User: The target is a PqqD family peptide modification chaperone from Raineyella: MNVGSDAKENPSCEQLGYRLADGVGAVEVDGIFYVAPVPQGPIRILAGSAAVIWRELITDGSAGTLADRVAGSVGVDVAEVRASVRMFIDELLRDGLLTRR

The starting design is a 94-residue minibinder: SRLKELAEKLAELLEQAQASGDKEEVIALQKEMAEVVKEIIEELEGTPPGEKFKKILKFIEELLKDPTEENIIRILIAFAIIVNKSEKYIEENN

Co-folded model of the target and the binder:
């Protein structure tokens, strides 16, 4: 549910989507994603729900539809996943693995 | 183009390595991928991506001297970067 005020209705016009940060790569091995900066840095291991979100993200980095696509992928209402998707994206941004497009 | 053929070969080898459950097979594929990257670097001589790939290849070659499970994953990630950047360069330059 969108609870924003009128002053917050346009924050997404500056947020078009996401992409891997420069120097960061990712691979999938046995359904698990491994994401890391090169040449050095901690490897982030993405399994389970994180892998589901990641797969939708790398398929289409559009921010406005990501939660809907994740919800559709797992067959639930978008309200069930919206907070988890937001928190996961914020973690990736904070860790420097993802950047805004 | 020659660069496109090399990038496709690298992507195919990477896919095979990601699908393999045999450590010795993955290491052999990674060594083959390193040889393909040397050819990509030659095709990109004098370009910014070519210079970046030289640094990445040095990193890969050092890790191949001690191919622990972690190092094998880091090498796969490095090749994925090269594939993606090569594809972007080809798209931008026809």

Where do they meet?

Reply: The site is a largely nonpolar patch on the target, with strand residues V24, G25, V27, E28 and Y34 and loop residues V38, P39, G41 and I43. Binder helix 4 lies across it, joined by Q18 from helix 1 and F59 from helix 3. All structures and binding outcomes here are computed predictions, and none comes from an assay.

User: What does Q to K at position 18 of the binder do?

Reply: Q18 rests against target V27 and hydrogen bonds to the backbone of target E28. The variant is superior by the score and becomes the parent sequence for further changes. K18 only grazes target E28 and V29, so the contacts do not explain the gain, though attraction to the acidic E28 may contribute.

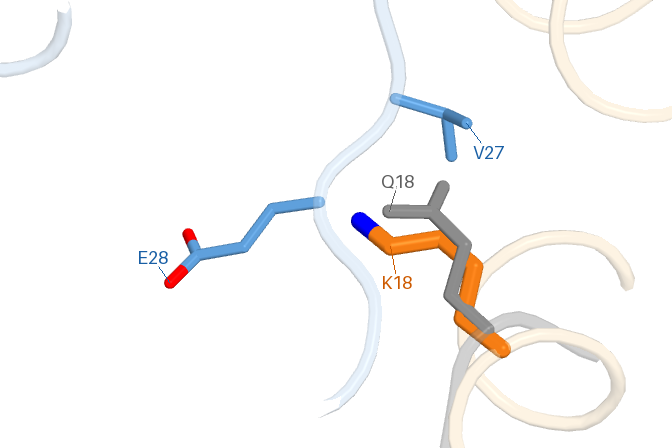
Q to K at position 18 is shown near target V27 and E28, with the old side chain gray, the new one orange and target residues blue. Here and below, any dashes link polar atoms that lie close in one sampled model; the text counts only contacts that most of the models share.

User: And F to N at position 59?

Reply: F59 lies against V38 and P39 in the target's loop. By the score, this variant is inferior. N59 reaches only target P39, and a small polar amide probably covers this nonpolar loop less well than a ring.

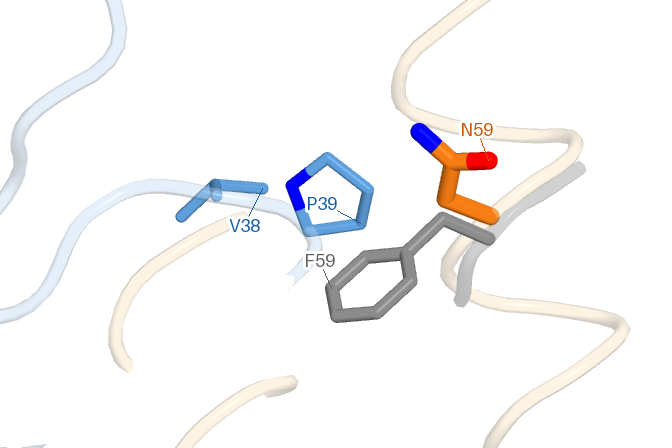
F to N at position 59 appears with target V38 and P39.

User: How does I to Q at position 73 fare?

Reply: I73, on helix 4, contacts target Y34. The variant is far inferior by the score, and it cannot be placed reliably on the target. The aromatic ring of Y34 likely calls for a nonpolar neighbor.

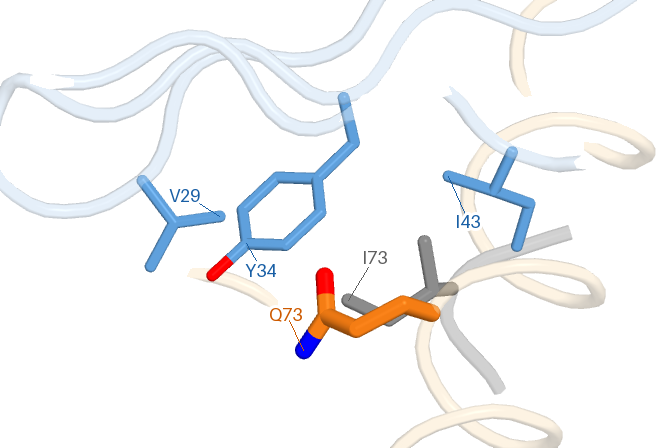
I to Q at position 73 is drawn with target V29, Y34 and I43.

User: What about Q to K at position 16?

Reply: Q16, on helix 1, has no consistent contact with the target. The score is essentially unchanged, so the parent sequence keeps glutamine. Lysine finds no steady partner either, which probably explains why its charge matters little here.

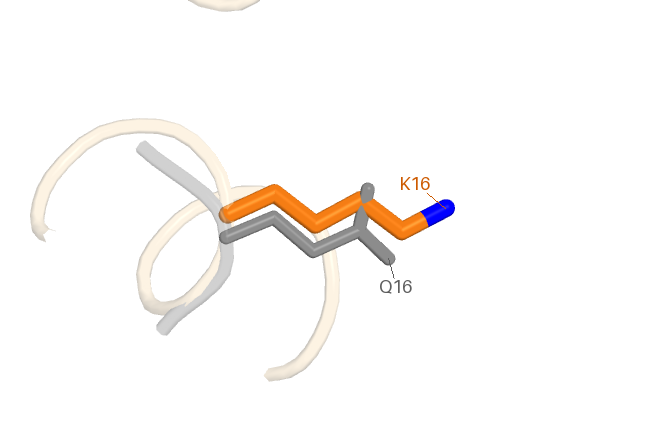
Q to K at position 16 is shown with no target residue near enough to draw.

User: What happens with A to V at position 78?

Reply: A78, on helix 4, just brushes target V38. Valine is inferior by the score. It presses on target V38, but binder F59 loses that same residue and binder I81 loses target V24. A side chain that branches right beside the backbone may sit awkwardly at this point in the helix.

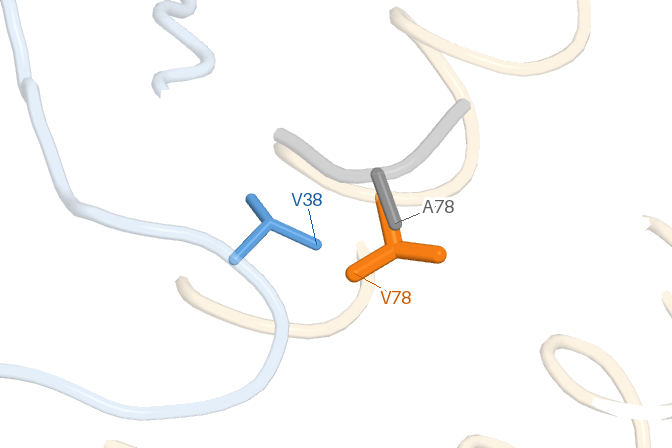
A to V at position 78 appears beside target V38.

User: And R to I at position 74?

Reply: R74, on helix 4, hydrogen bonds to the backbone of target G41 and leans on target I43. This variant is far inferior by the score. I74 still meets target I43, and binder I77 gains target V38, but isoleucine has no side-chain donor for the hydrogen bond. That loss is the likely cause.

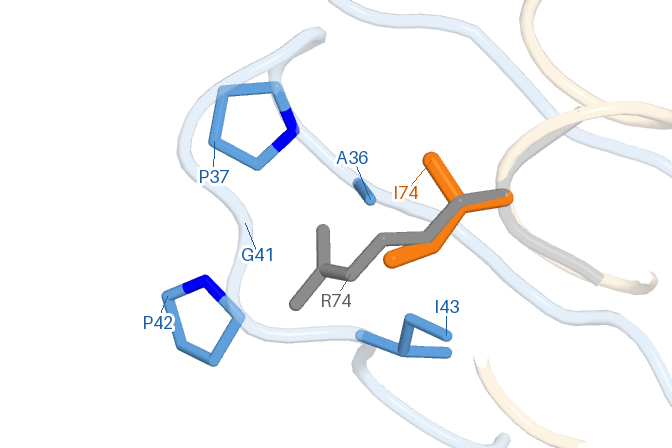
R to I at position 74 is shown with target residues including G41, P42 and I43.

User: What comes of L to V at position 76?

Reply: L76, on helix 4, sits against target V27. By the score, valine is inferior by a wide margin. It still touches V27, so no lost partner explains the drop. Its shorter reach or lower helix propensity may be responsible.

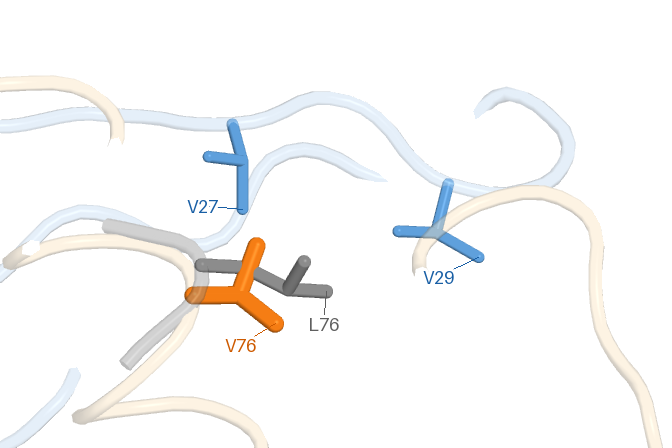
L to V at position 76 is drawn with target V27 and V29.

User: How about A to Y at position 80?

Reply: A80, on helix 4, makes only glancing contact with target A26. The variant is inferior by the score, even though Y80 spreads over target L20, G25 and A26. The helix may need to lie close to the strand here, so added contact need not mean a better fit.

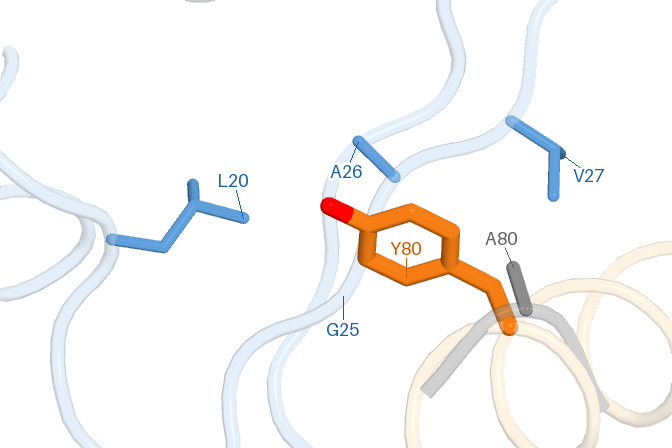
A to Y at position 80 appears with target L20, G25, A26 and V27.

User: What does I to W at position 77 do?

Reply: I77, in the middle of helix 4's contact face, nestles against target G25, V27 and Y34. Tryptophan is far inferior by the score, and no dependable bound arrangement is predicted. Its double ring is probably too large for the space over the strand.

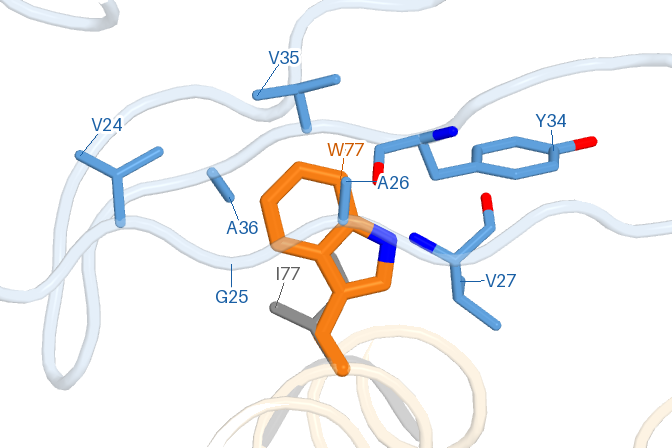
I to W at position 77 is laid onto the parent sequence's pose, near target G25, V27 and Y34.

User: And A to F at position 78?

Reply: The parent sequence still has A78, lightly touching target V38. The two are about level by the score, and alanine stays. F78 contacts target V38 and P39, binder K18 gains a hydrogen bond to the target E28 backbone, and binder I77 gains target A26. Binder F59 and I81 lose the same contacts as with valine, but here the gains may offset the losses.

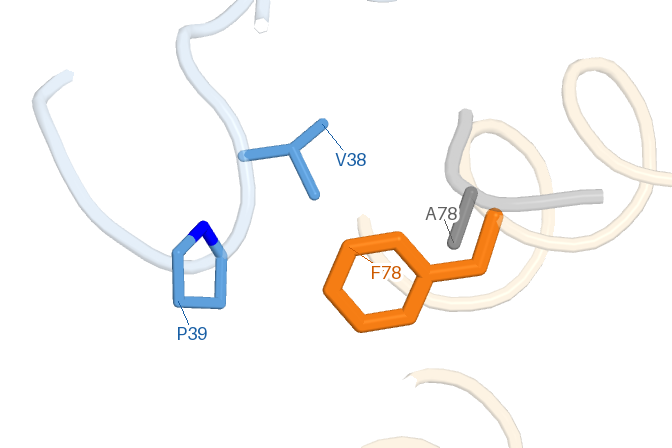
A to F at position 78 is shown with target V38 and P39.

User: What about I to V at position 73?

Reply: I73 rests on target Y34. The variant is comparable by the score and is not carried forward. V73 touches target Y34 and I43. Set beside the glutamine variant, this suggests that nonpolar character matters more here than exact size.

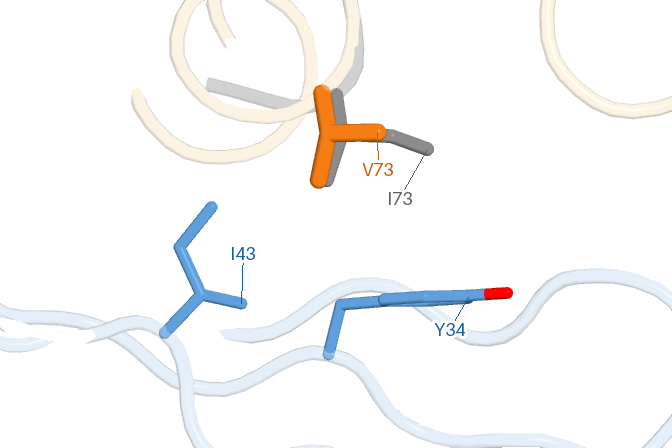
I to V at position 73 appears beside target Y34 and I43.

User: How does A to L at position 80 fare?

Reply: A80 scarcely reaches target A26. Leucine is far inferior by the score and leaves the binder's placement uncertain. Crowding is plausible for both leucine and tyrosine, although size alone cannot explain why the larger tyrosine costs less.

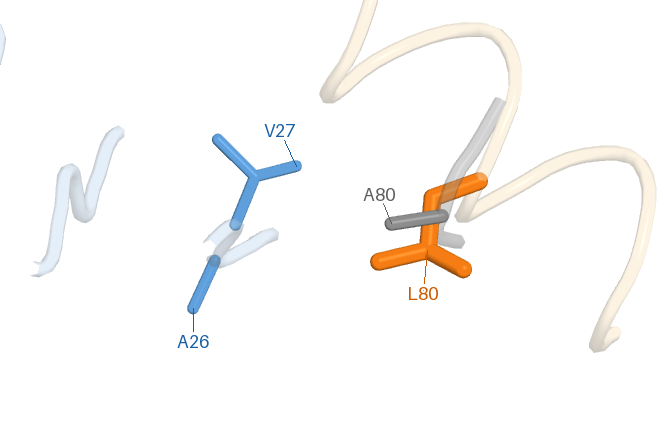
A to L at position 80 is drawn with target A26 and V27.

User: And L to I at position 76?

Reply: L76 contacts target V27. By the score, the variant is far inferior, although I76 keeps that contact. Isoleucine is as large as leucine but, like valine, branches at the beta carbon. The two variants together point to side-chain shape or helix propensity as the problem.

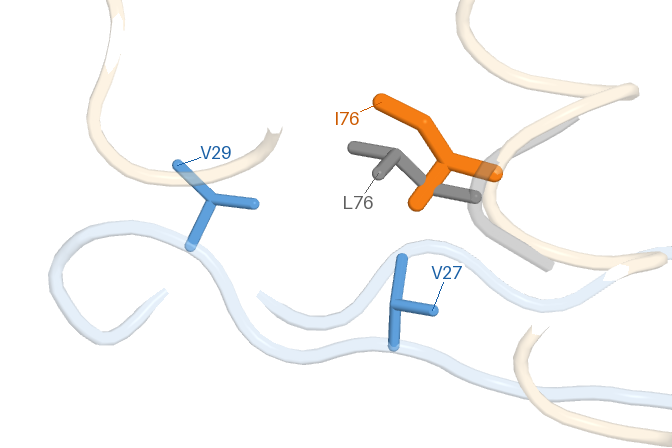
L to I at position 76 is shown with target V27 and V29.

User: What happens with I to L at position 77?

Reply: I77 lies against target G25, V27 and Y34. The change gives a variant that is far inferior by the score. L77 covers target G25, A26 and V27 but loses Y34, while binder I81 picks up target G23. Isoleucine's shape seems better suited to spanning the gap from V27 to Y34 on the target.

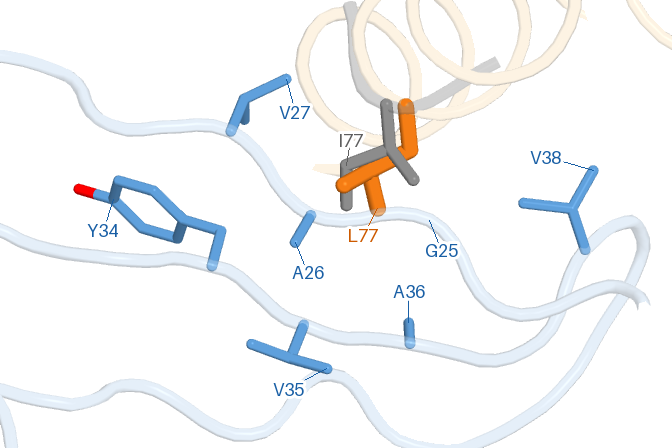
I to L at position 77 appears with target residues including G25, A26, V27 and Y34.

User: What about I to Y at position 81?

Reply: I81, on helix 4, touches target V24, G25 and V38. Tyrosine is superior by the score and joins K18 in the parent sequence. Y81 keeps those partners and adds target G23. Elsewhere, binder I56 gains target V38, binder I77 gains target I43, and binder F59 trades target V38 for Q40. A flat ring probably suits the backbone that the target's glycines leave exposed.

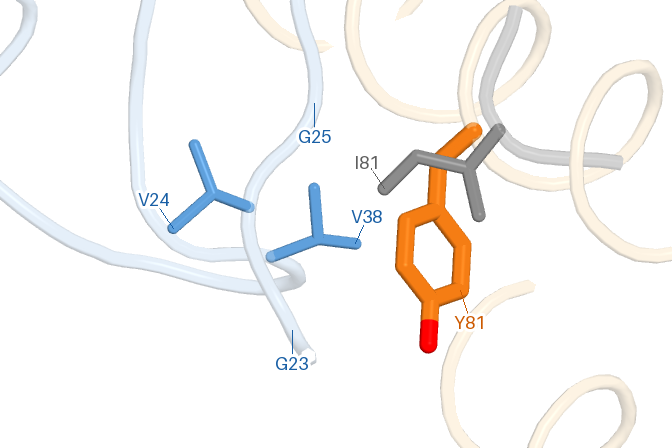
I to Y at position 81 is drawn with target G23, V24, G25 and V38.

User: And Q to A at position 30?

Reply: Q30, on helix 2, makes no lasting contact with the target. The score hardly moves, and glutamine is retained. Alanine has no steady contact either, consistent with a position outside the interface.

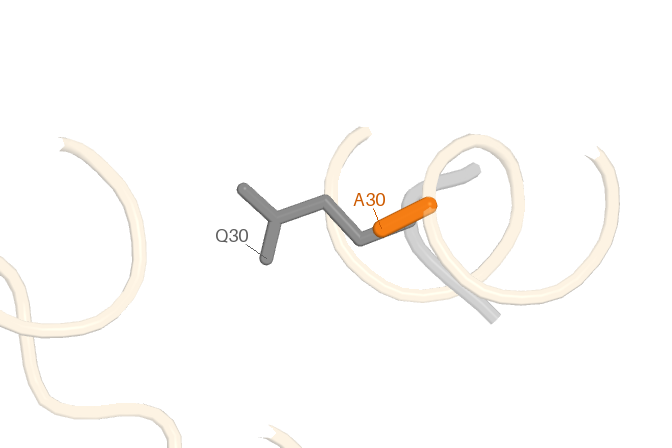
Q to A at position 30 is shown with no target residue close enough to include.

User: What does K to R at position 52 do?

Reply: K52, on helix 3, skims target G23. The variant is on a par with the parent sequence by the score, so lysine stays. R52 hydrogen bonds to the backbone of target V38, but the cost of ordering and desolvating a long side chain may cancel any benefit.

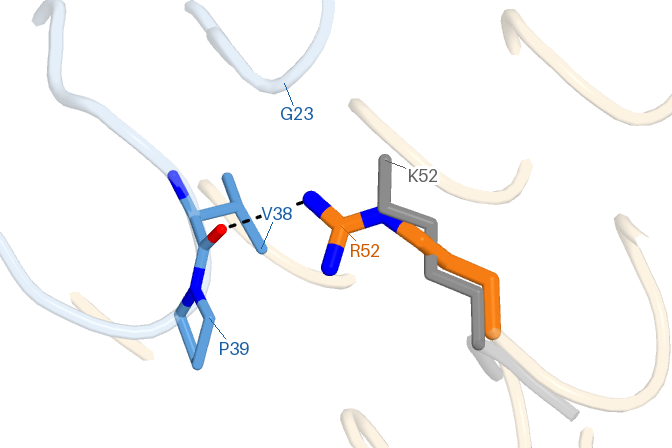
K to R at position 52 appears with target G23, V38 and P39.

User: How about Y to F at position 81?

Reply: Y81 covers target G23, V24, G25 and V38. By the score the two are roughly equal, and tyrosine is kept. F81 has the same partners, though a salt bridge from binder K85 to target D22 disappears. The ring therefore seems to matter more than either the hydroxyl or that bridge.

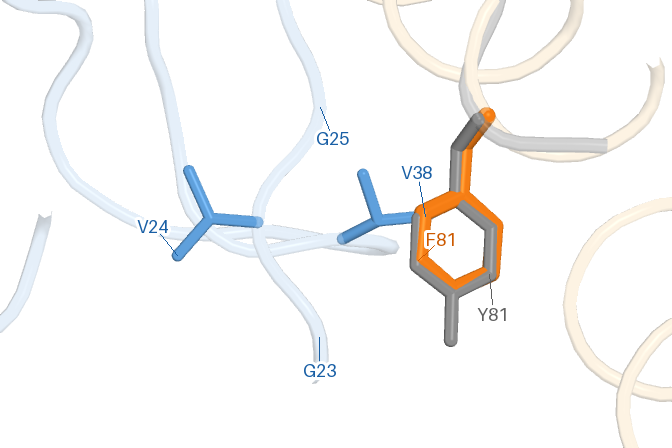
Y to F at position 81 is shown with target G23, V24, G25 and V38.

User: And F to Y at position 59?

Reply: F59 now lies against target P39 and Q40. The variant is about even by the score, and the parent sequence stands. Y59 holds the same contacts. Together with the asparagine variant, this suggests that a polar group is tolerated as long as the ring remains.

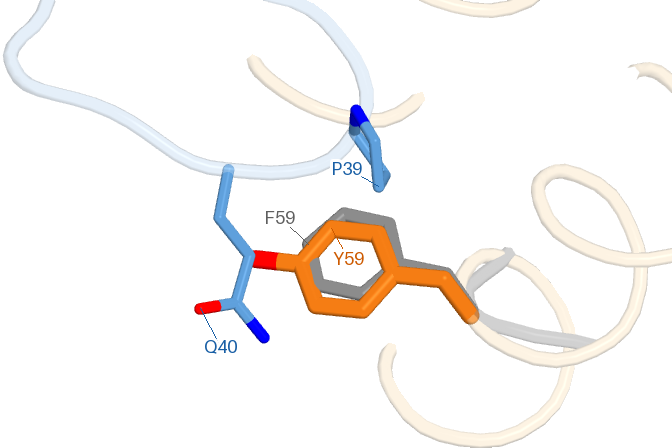
F to Y at position 59 is drawn with target P39 and Q40.

User: Which design is best overall?

Reply: It combines Q to K at position 18 with I to Y at position 81. It is far superior to the starting design by the score, and its interface is predicted with confidence. Its sequence is: SRLKELAEKLAELLEQAKASGDKEEVIALQKEMAEVVKEIIEELEGTPPGEKFKKILKFIEELLKDPTEENIIRILIAFAYIVNKSEKYIEENN

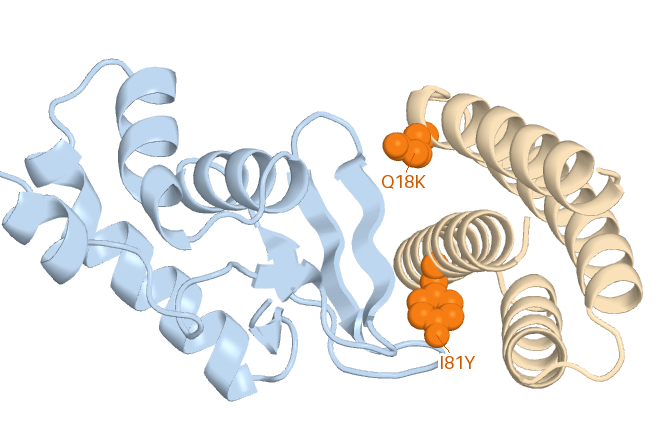
The whole final complex shows the target in pale blue and the binder in pale orange, with side chains that differ from the start as orange spheres.

User: What does this target want from a binder?

Reply: The predictions favor a closely fitted nonpolar face on binder helix 4. That means leucine at 76 against target V27, isoleucine at 77 across target G25, V27 and Y34, and isoleucine or valine at 73 beside target Y34. They also favor arginine at 74 to reach the target G41 backbone, and tyrosine or phenylalanine at 81 over target G23 to G25. Beyond that helix, they prefer an aromatic ring at 59 against target P39 and lysine over glutamine at 18, near target V27 and E28.

The predictions argue against polar amides at 59 and 73, isoleucine at 74, beta-branching at 76, and leucine or tryptophan at 77. Position 80 does best as alanine, while 78 accepts alanine or phenylalanine but suffers with valine. At 76 and 77, even exchanging leucine and isoleucine carries a large predicted cost, so a nonpolar side chain there also needs the matching shape.